Antibody Fv variants against a hemerythrin-like domain-containing protein

Target, a hemerythrin-like domain-containing protein: MQFQTKMKALRILENEHMLIRSLLHEWYQIMVDVKSTEAMLSKYHKLKLLKEKVTEFLPILDKHQAKEERFFFPVLGSYIGTGQGPILTIEAEHDEMAQYFNHFIGVTNMMELSVEDINLLLNDLNEGYEICMVHMYKEESVLFTMAEKIFKIKDEELLLEALNTKII

Starting Fv: VH: EVQLVQSGAEVKKPGSSVKVSCKASGYFSTLYSIHWVRQAPGQGLEWIGEIDPADDKTNYNQKFKDRATLTVDKSTSTAYMELSSLRSEDTAVYYCARNRSIFYKIRTLGIWGQGTLVTVSS VL: DIQMTQSPSSVSASVGDRVTITCKASQGISITLAWYQQKPGKSPKLLIYAAHRLESGVPSRFSDSGSGTDFTLTISSLQPEDFATYFCQQYRSNPLTFGGGTKVEIK

This is the structural model for those sequences.
């Protein structure tokens, strides 16, 4: 289902999701290429490229998620609470996917990995990818939908100013 | 596919020690932590501890800290759990389990050994 | 230590029934919860991790809801192979702790 919010403040977050999906697809294709490469030297070279792309991607994701945590979730949480329910779950997923991506970068920096270890590492990177993709769908289908129904004009005005910063 | 194959059942006297082995079939990766969990007859599961094969770092449940020793022999792809000063309440099935993920903080147990019954009786 | 309290301790159900099992943590654990299935004489099998995610090969009739302290495992339409004991497990902090288990039996 394609989500398109009518609220300008939420459209900023939705547009950032479109960018994040594009970046995810870019390095996901590189990950598939690493996985299918049998020649060891070529596999290591492609893994290095993959690491560079994930390293460039992560700050962009972090800035987007920081906006959500600092501005969007507190406003939504004033209506629906933050101690249980969807906001708590979504914030936990921010931490989890960031840890998967940072762990991938960390392991690829350490030492030479066997071909088998590279493939195991790619399975965990794929888990982070899938979490991130599903996570954005949850935000759009549940949280943005909820916010459009319950936010007042004052909430939109506040968020429009707060969220309108670049994530590059 | 990796399987964890454990050593056979043991009958022990109180005060003695037991050492249970857990051998990985297939590719053994030092990226995965190995956990040990026990289950007394008809009862729930109790975590004993974990070991990271890459650096031999261990974390123990405080209940077992003074009696349990976890080790890994990388050359044979075998993890070991030794429990000393055995008592009758240590009678249980002992499981090894591999972490689901190579990320050590997500401690969910994806692959389990078949279990080793340890009976402690006088 | 974080205590995990499961209820009920057992449930009798028929094939096709909806079964709900609850697990309560003594303090907040966010979503760091897993569910295991154990059949008699067998080792546990991971069903769900991170409170929501099904392990590969686990049927879609298994689901979890909850976060923080209160979690629920649901089997939407019980099948013959689902008669087993179910355990929750927290992995927020050491030591890892399990719920006491819930035995799902044929009515």
């Amino acid at each position: 289902m394609q989500f398109q919010t009518k609220m300008k403040a939420l459209r900023i977050l939705e547009n950032e999701h479109m960018l994040i999906r594009s970046l995810l697809h870019e390095w996901y294709q590189i990950m598939v290429d690493v996985k299918s490469t049998e020649a060891m030297l070529s596999k290591y070279h492609k893994l290095k490229l993959l690491k560079e792309k994930v390293t460039e991607f992560l700050p962009i994701l972090d800035k987007h998620q920081a906006k959500e945590e600092r501005f969007f979730f507190p406003v939504l949480g004033s209506y629906i609470g933050t101690g249980q329910g969807p906001i708590l779950t979504i914030e936990a997923e921010h931490d989890e996917m960031a840890q998967y991506f940072n762990h991938f970068i960390g392991v690829t920096n350490m030492m030479e990995l066997s071909v088998e270890d590279i493939n195991l590492l790619l399975n965990d990177l794929n888990e982070g990818y899938e979490i991130c993709m599903v996570h954005m769908y949850k935000e759009e289908s549940v949280l943005f939908t909820m916010a459009e129904k319950i936010f007042k004009i004052k909430d939109e005005e506040l968020l429009l100013e707060a969220l309108n910063t670049k994530i590059i | 596919e990796v399987q964890l194959v454990q050593s056979g059942a043991e009958v022990k006297k109180p005060g003695s020690s037991v050492k249970v082995s857990c051998k990985a079939s297939g590719y053994f990766s030092t990226l995965y932590s190995i956990h040990w969990v026990r289950q007394a007859p008809g009862q729930g599961l109790e975590w004993i501890g974990e070991i990271d094969p890459a650096d031999d770092k261990t974390n123990y449940n405080q209940k077992f800290k003074d009696r349990a020793t976890l080790t890994v022999d990388k050359s044979t792809s075998t993890a070991y759990m030794e429990l000393s000063s055995l008592r009758s309440e240590d009678t249980a099935v002992y499981y090894c389990a591999r972490n689901r993920s190579i990320f050590y903080k997500i401690r969910t147990l994806g692959i389990w050994g078949q279990g080793t019954l340890v009976t402690v009786s006088s | 230590d974080i205590q995990m309290t499961q209820s009920p301790s057992s449930v009798s159900a028929s094939v096709g029934d909806r079964v709900t099992i609850t697990c309560k943590a003594s303090q907040g654990i966010s979503i760091t919860l897993a569910w295991y299935q154990q059949k008699p004489g067998k080792s546990p099998k991971l069903l769900i991790y991170a409170a929501h995610r099904l392990e590969s090969g686990v049927p879609s009739r298994f689901s979890d809801s909850g976060s923080g302290t209160d979690f629920t495992l649901t089997i939407s339409s019980l099948q013959p192979e689902d008669f087993a004991t179910y355990f929750c497990q927290q992995y927020r902090s050491n030591p890892l702790t399990f719920g006491g288990g819930t035995k799902v039996e044929i009515k």

The site is mostly helical, with the target's acidic Glu93, Asp95, Glu96, Asp117, Asp124 and Glu127 lying among Tyr100, His103, Leu120 and Leu121. All structures and binding outcomes here are computed predictions, not measurements. Binder residues are marked heavy-chain or light-chain, and unmarked residues are the target's. Numbering is sequential along each chain. The template is the best design so far, initially the starting Fv.

1. Heavy-chain Tyr32Arg and Ile102Val replace a CDR-H1 tyrosine resting on Leu120 and a CDR-H3 isoleucine against His103, Leu121 and Asp124. Set against the template, the variant has about the same predicted binding and is not kept. Both new residues touch Leu120, and the valine retains a backbone hydrogen bond to Asp124 and adds one to His103, which may explain the tolerance.

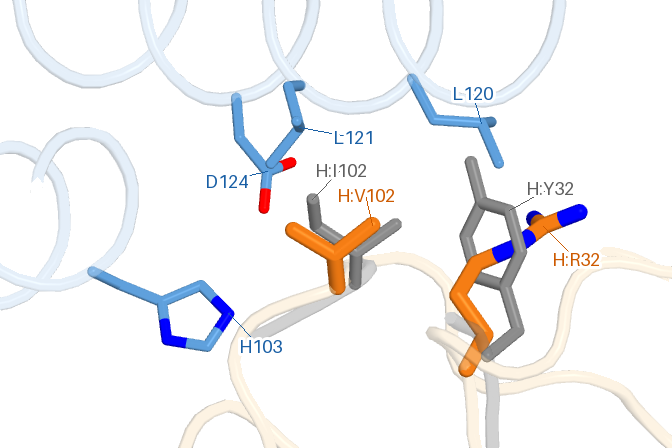
Heavy-chain Ile102Val and Tyr32Arg, with old side chains gray, new ones orange, and target His103, Leu120, Leu121 and Asp124 blue. Each close-up shows one of several predicted models, with close polar atoms joined by dashes; only those that persist from model to model count as bonds in the text.

2. Heavy-chain Ser101Thr and Phe103Leu alter CDR-H3 where it hydrogen-bonds to Asp124 and meets Gln99 and His103. Light-chain Arg53Ser replaces a CDR-L2 arginine that pairs with Glu96 and touches Ile131. The binder bearing all three is predicted to stick far worse than the template. No reliable pose emerges, though the lost charge pair is a plausible cause.

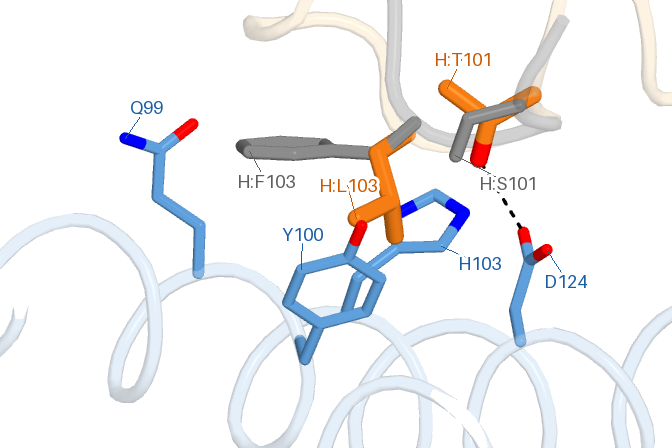
Heavy-chain Phe103Leu and Ser101Thr with target Gln99, Tyr100, His103 and Asp124.

3. This round tries heavy-chain Leu31Tyr, at a CDR-H1 contact with Asp117, and light-chain Arg53Asn, at the Glu96 salt bridge. Binding drops steeply, per the model. The variant's placement is uncertain, but asparagine is probably too short and neutral to stand in for arginine.

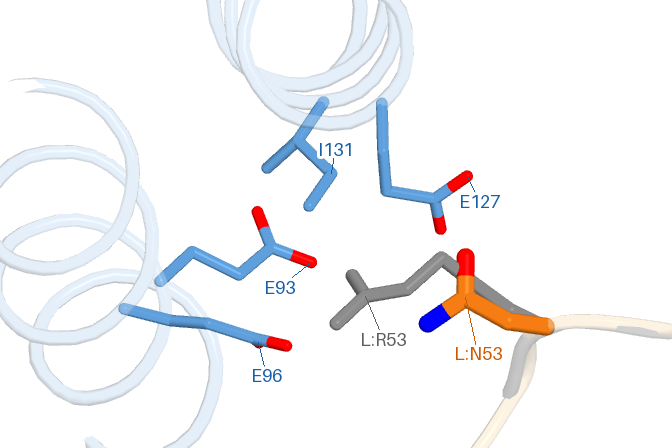
Light-chain Arg53Asn, laid onto the template's pose, with target Glu93, Glu96, Glu127 and Ile131.

4. Heavy-chain Tyr27Trp changes a CDR-H1 residue hydrogen-bonded to Ser114 and Asp117, and heavy-chain Arg100Ser changes the CDR-H3 partner of Glu127. Evaluated together, they hurt predicted binding badly. New contacts cannot be assigned, and losing either the hydroxyl or the salt bridge could be responsible.

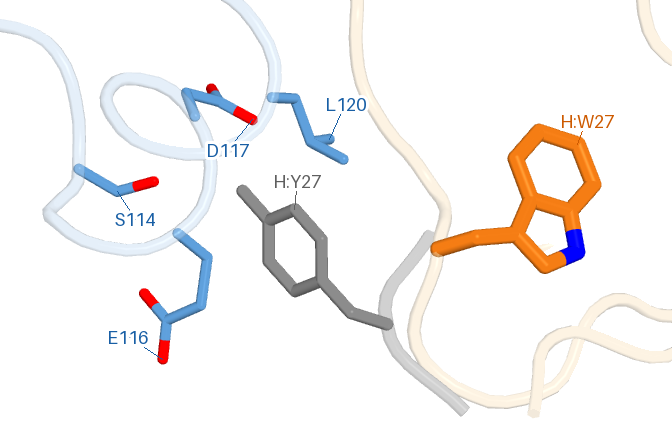
Heavy-chain Tyr27Trp with target Ser114, Glu116, Asp117 and Leu120.

5. Heavy-chain Phe103Pro replaces the ring against Gln99 and His103, while light-chain His52Tyr replaces a CDR-L2 histidine that only grazes Thr89, Glu93 and Lys138. Set against the template, the variant has far superior predicted binding and takes its place. The proline adds contact with Tyr100, and heavy-chain Ser101 switches its hydrogen bond from Asp124 to Tyr100. The new tyrosine lies on Thr89 and hydrogen-bonds to Glu93 and Lys138. Its longer reach, a stiffer CDR-H3, or both may account for the gain.

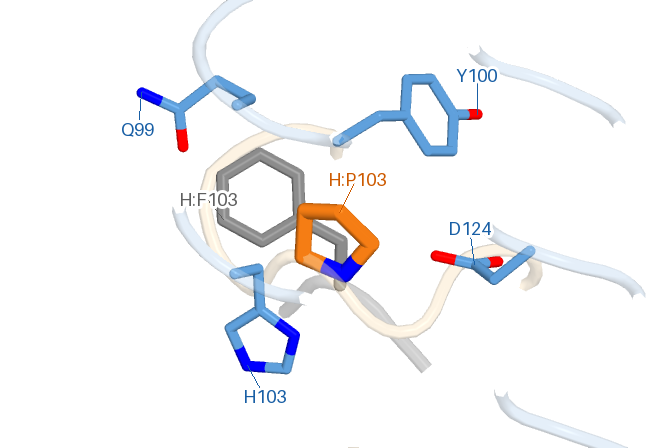
Heavy-chain Phe103Pro with target Gln99, Tyr100, His103 and Asp124.

6. Heavy-chain Leu31Lys changes a leucine against Val107 and Asp117, and light-chain Tyr49Arg changes a framework tyrosine hydrogen-bonded to Glu127. This binder is expected to stick far worse than the template. Its pose is unresolved, but nearby acids apparently do not guarantee that a positive side chain will fit.

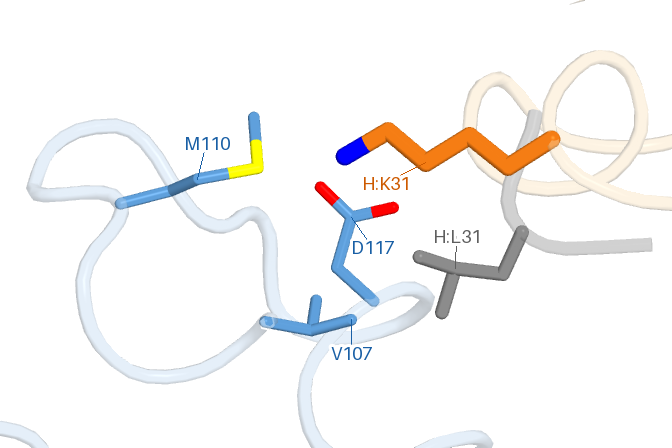
Heavy-chain Leu31Lys with target Val107, Met110 and Asp117.

7. This round tries heavy-chain Pro103Gly, where proline meets Gln99, Tyr100 and His103, and light-chain Ser30Lys, where a CDR-L1 serine brushes Leu88 and Ala92. Binding rises, per the model, and the variant becomes the template. The lysine lies along Leu88 and Ala92 and forms a salt bridge with Asp95. The glycine hardly reaches His103, but heavy-chain Lys105 now pairs with Asp124. The added charge pairs may outweigh the lost packing.

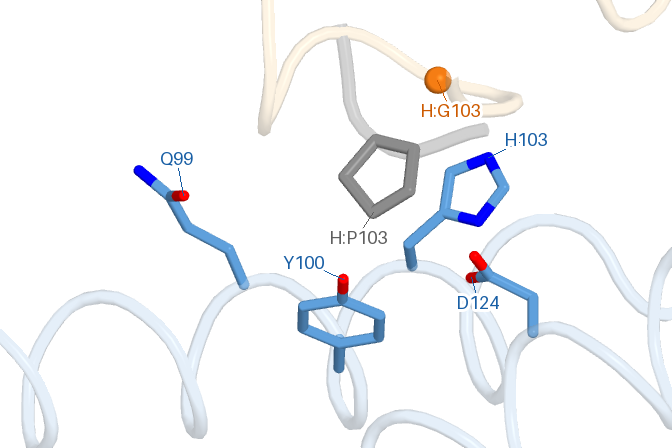
Heavy-chain Pro103Gly with target Gln99, Tyr100, His103 and Asp124.

8. Heavy-chain Tyr27Lys and Lys105Leu replace the tyrosine bonded to Ser114 and Asp117 and the CDR-H3 lysine that touches Gln99 and Tyr100 and pairs with Asp124. On evaluation, they greatly hurt predicted binding. The model finds no dependable pose, perhaps because lysine cannot mimic the tyrosine ring and leucine offers Asp124 no charge.

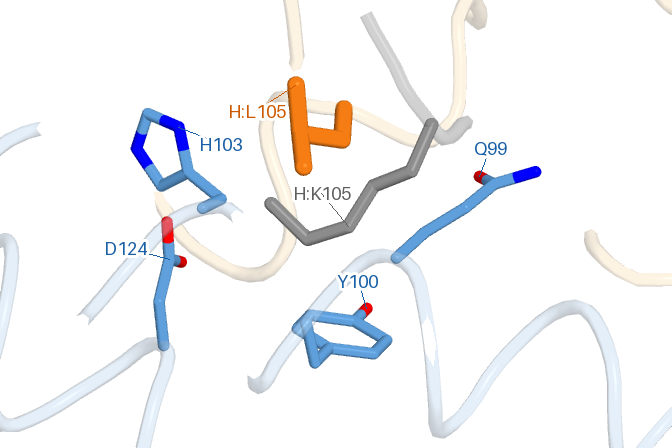
Heavy-chain Lys105Leu with target Gln99, Tyr100, His103 and Asp124.

9. Heavy-chain Arg100Glu and Lys105Val change the salt-bridge partners of Glu127 and Asp124. Compared with the template, the variant has far inferior computed binding. Its contacts are uncertain, but making CDR-H3 more negative probably works against this acidic stretch of helix.

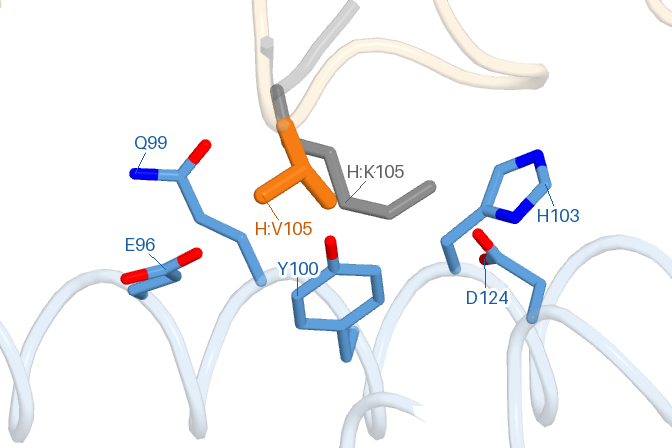
Heavy-chain Lys105Val with target Glu96, Gln99, Tyr100, His103 and Asp124.

10. Heavy-chain Ile102Arg and Lys105Pro replace the isoleucine against His103, Leu121 and Asp124 and the lysine paired with Asp124. The binder bearing them is predicted to stick much worse than the template. It cannot be placed with confidence. Arginine may crowd a spot that accepts isoleucine or valine, and proline may distort the loop.

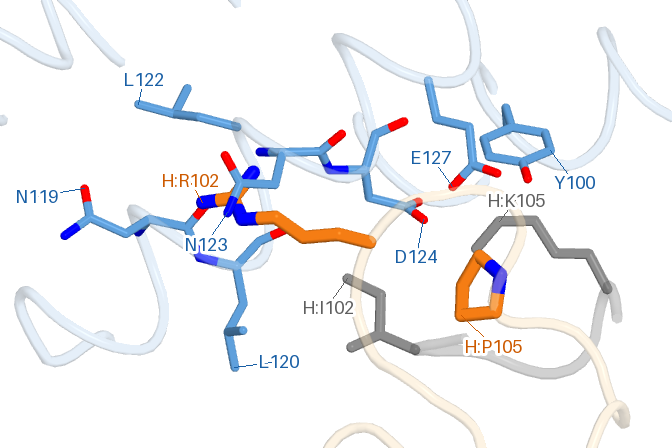
Heavy-chain Lys105Pro and Ile102Arg, laid onto the template's pose, with target Tyr100, Leu120, Asp124 and Glu127.

11. This round tries heavy-chain Gly103Gln, at a glancing contact with His103, and light-chain Arg53Ala, at the contacts with Glu96 and Ile131. Binding falls sharply, per the model. No trustworthy structure results, so the cause could be the missing arginine, added bulk in CDR-H3, or both.

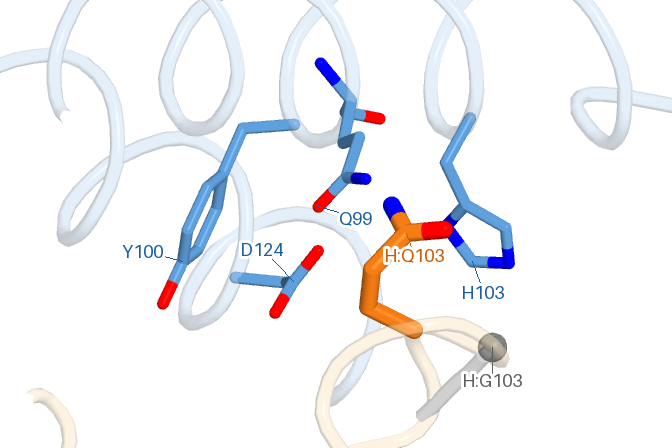
Heavy-chain Gly103Gln, laid onto the template's pose, with target Gln99, Tyr100, His103 and Asp124.

12. Heavy-chain Ser29Asp changes a CDR-H1 serine hydrogen-bonded to Asp117, and light-chain Tyr52Trp changes the tyrosine bonded to Glu93 and Lys138. Evaluated as a pair, they severely hurt predicted binding. The pose is undetermined, but aspartate may repel Asp117 and tryptophan may be too large.

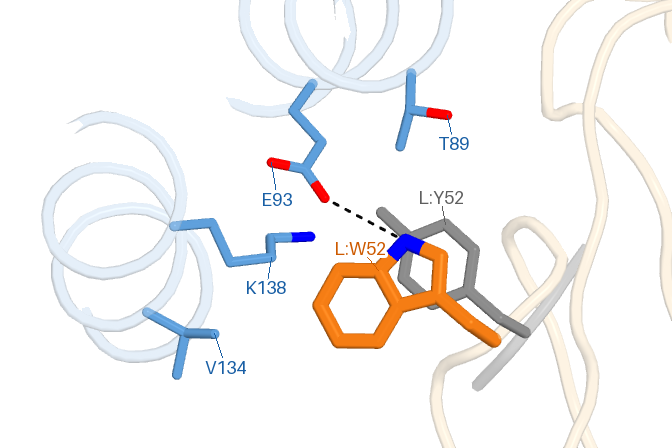
Light-chain Tyr52Trp with target Thr89, Glu93, Val134 and Lys138.

13. Heavy-chain Lys105His and light-chain Arg53Phe put rings in place of the partners of Asp124 and Glu96. Set against the template, the variant is far inferior in modelled binding. There is no firm pose to inspect, though neither ring is likely to supply the positive charge it replaces.

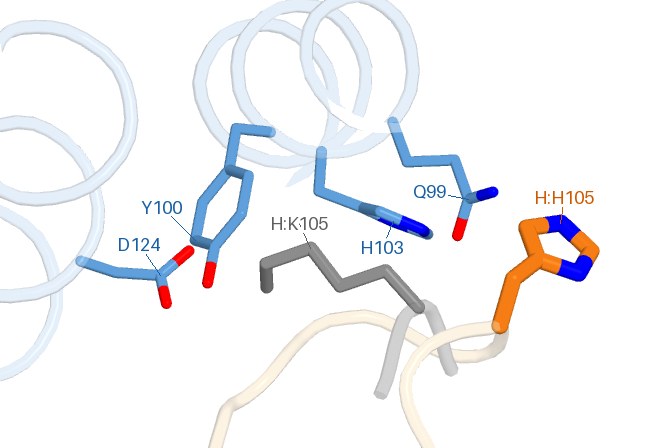
Heavy-chain Lys105His with target Gln99, Tyr100, His103 and Asp124.

14. Heavy-chain Gly103Asn replaces the glycine skimming His103, and light-chain Arg53His replaces the arginine on Glu96 and Ile131. This binder is predicted to stick far worse than the template. The asparagine touches His103 and hydrogen-bonds to the Gln99 backbone. The new histidine still meets Ile131 but offers Glu96 only a hydrogen bond, and heavy-chain Lys105 loses its salt bridge to Asp124. Hydrogen bonds seem a poor exchange for these charge pairs.

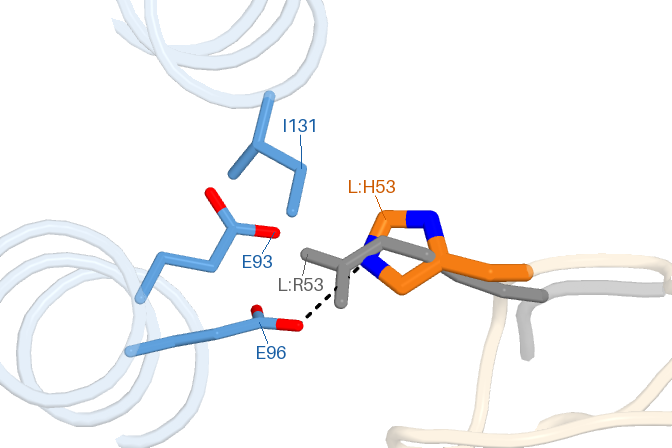
Light-chain Arg53His with target Glu93, Glu96 and Ile131.

15. This round tries heavy-chain Tyr27Asn and Arg100Ser, at the hydrogen bonds to Ser114 and Asp117 and the salt bridge to Glu127. Binding drops far below the template's, per the model, and the new contacts are unclear. Round 4 shares the arginine mutation, which makes it a suspect, but both rounds also remove the tyrosine.

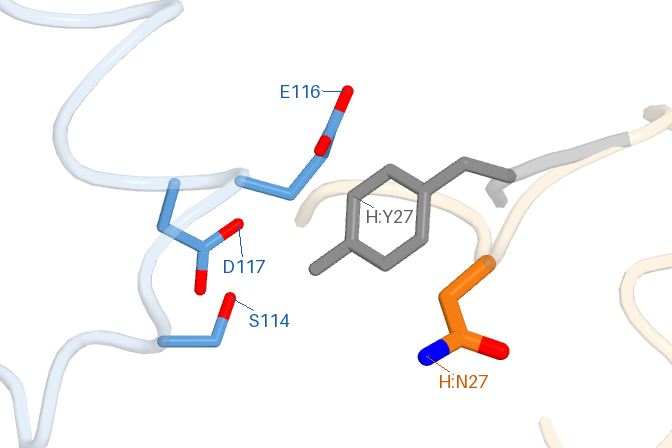
Heavy-chain Tyr27Asn with target Ser114, Glu116 and Asp117.

16. Light-chain Ile31Lys and Arg53Tyr replace a CDR-L1 isoleucine against Thr89 and Ala92 and the arginine paired with Glu96. Evaluated together, they hurt computed binding greatly. No convincing pose appears. A positive charge on the neighbouring loop seemingly cannot make up for the arginine, and it may spoil a nonpolar contact.

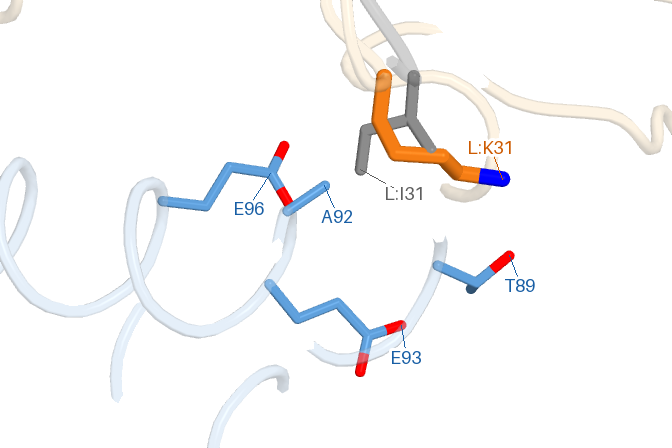
Light-chain Ile31Lys with target Thr89, Ala92, Glu93 and Glu96.

17. Heavy-chain Gly103Pro and Tyr104Pro replace the glycine grazing His103 and a tyrosine with no lasting target contact. Light-chain Tyr52His replaces the tyrosine on Thr89, Glu93 and Lys138. Set against the template, the variant has superior predicted binding and is kept. The first proline meets Gln99, Tyr100 and His103, the second meets His103, and heavy-chain Ser101 regains its hydrogen bond to Tyr100. The new histidine makes no stable contact, and heavy-chain Lys105 lets go of Asp124. A stiffer, better-packed CDR-H3 may outweigh those losses, although no mutation is tested alone.

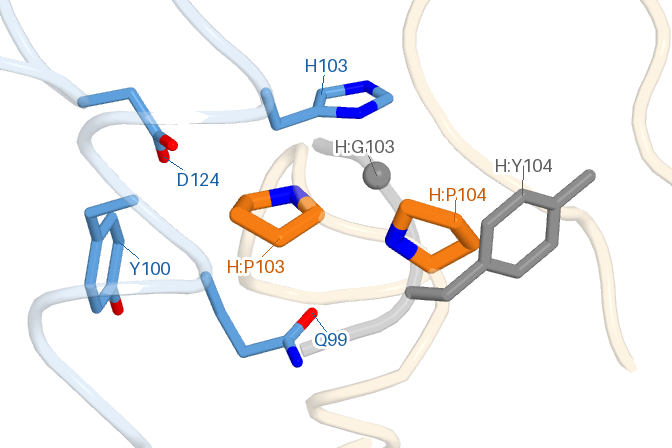
Heavy-chain Gly103Pro and Tyr104Pro with target Gln99, Tyr100, His103 and Asp124.

The round 17 variant ranks best overall, with predicted binding far better than the starting Fv's. It differs from the start by heavy-chain Phe103Pro and Tyr104Pro and light-chain Ser30Lys.

Final Fv: VH: EVQLVQSGAEVKKPGSSVKVSCKASGYFSTLYSIHWVRQAPGQGLEWIGEIDPADDKTNYNQKFKDRATLTVDKSTSTAYMELSSLRSEDTAVYYCARNRSIPPKIRTLGIWGQGTLVTVSS VL: DIQMTQSPSSVSASVGDRVTITCKASQGIKITLAWYQQKPGKSPKLLIYAAHRLESGVPSRFSDSGSGTDFTLTISSLQPEDFATYFCQQYRSNPLTFGGGTKVEIK

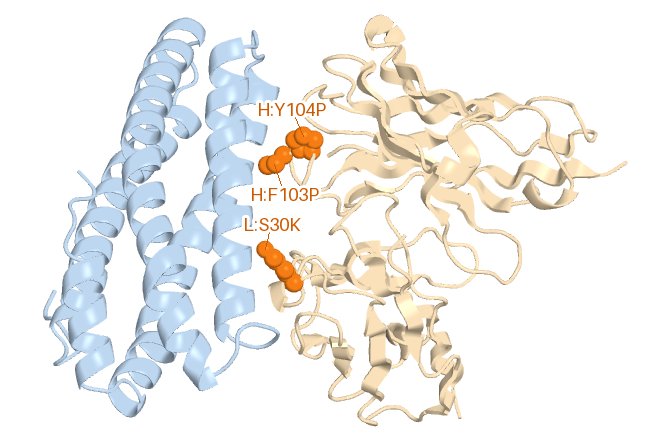
The whole final complex, with the target pale blue, the binder pale orange and side chains that differ from the start as orange spheres.

The predictions favor long, positive side chains placed to reach the target's acids: light-chain Lys30 at Asp95, light-chain Arg53 at Glu93 and Glu96, and heavy-chain Arg100 at Glu127. They also favor compact nonpolar residues in CDR-H3, with isoleucine or valine at heavy-chain 102 and prolines at heavy-chain 103 and 104, all around target His103. Hydroxyl-bearing side chains supply hydrogen bonds, from heavy-chain Tyr27 and Ser29 to Asp117, heavy-chain Ser101 to Tyr100, and light-chain Tyr49 to Glu127. Light-chain Tyr52 and the salt bridge from heavy-chain Lys105 appear dispensable, since the best design has neither.

The predictions disfavor acidic residues facing the target's acids, and charged replacements for the nonpolar heavy-chain Leu31, heavy-chain Ile102 and light-chain Ile31. Every variant replacing light-chain Arg53, or heavy-chain Tyr27, Arg100 or Lys105, also ranks far worse. Each of those variants carries more than one mutation, so the individual costs are inferred, but on balance the predictions favor leaving these residues in place.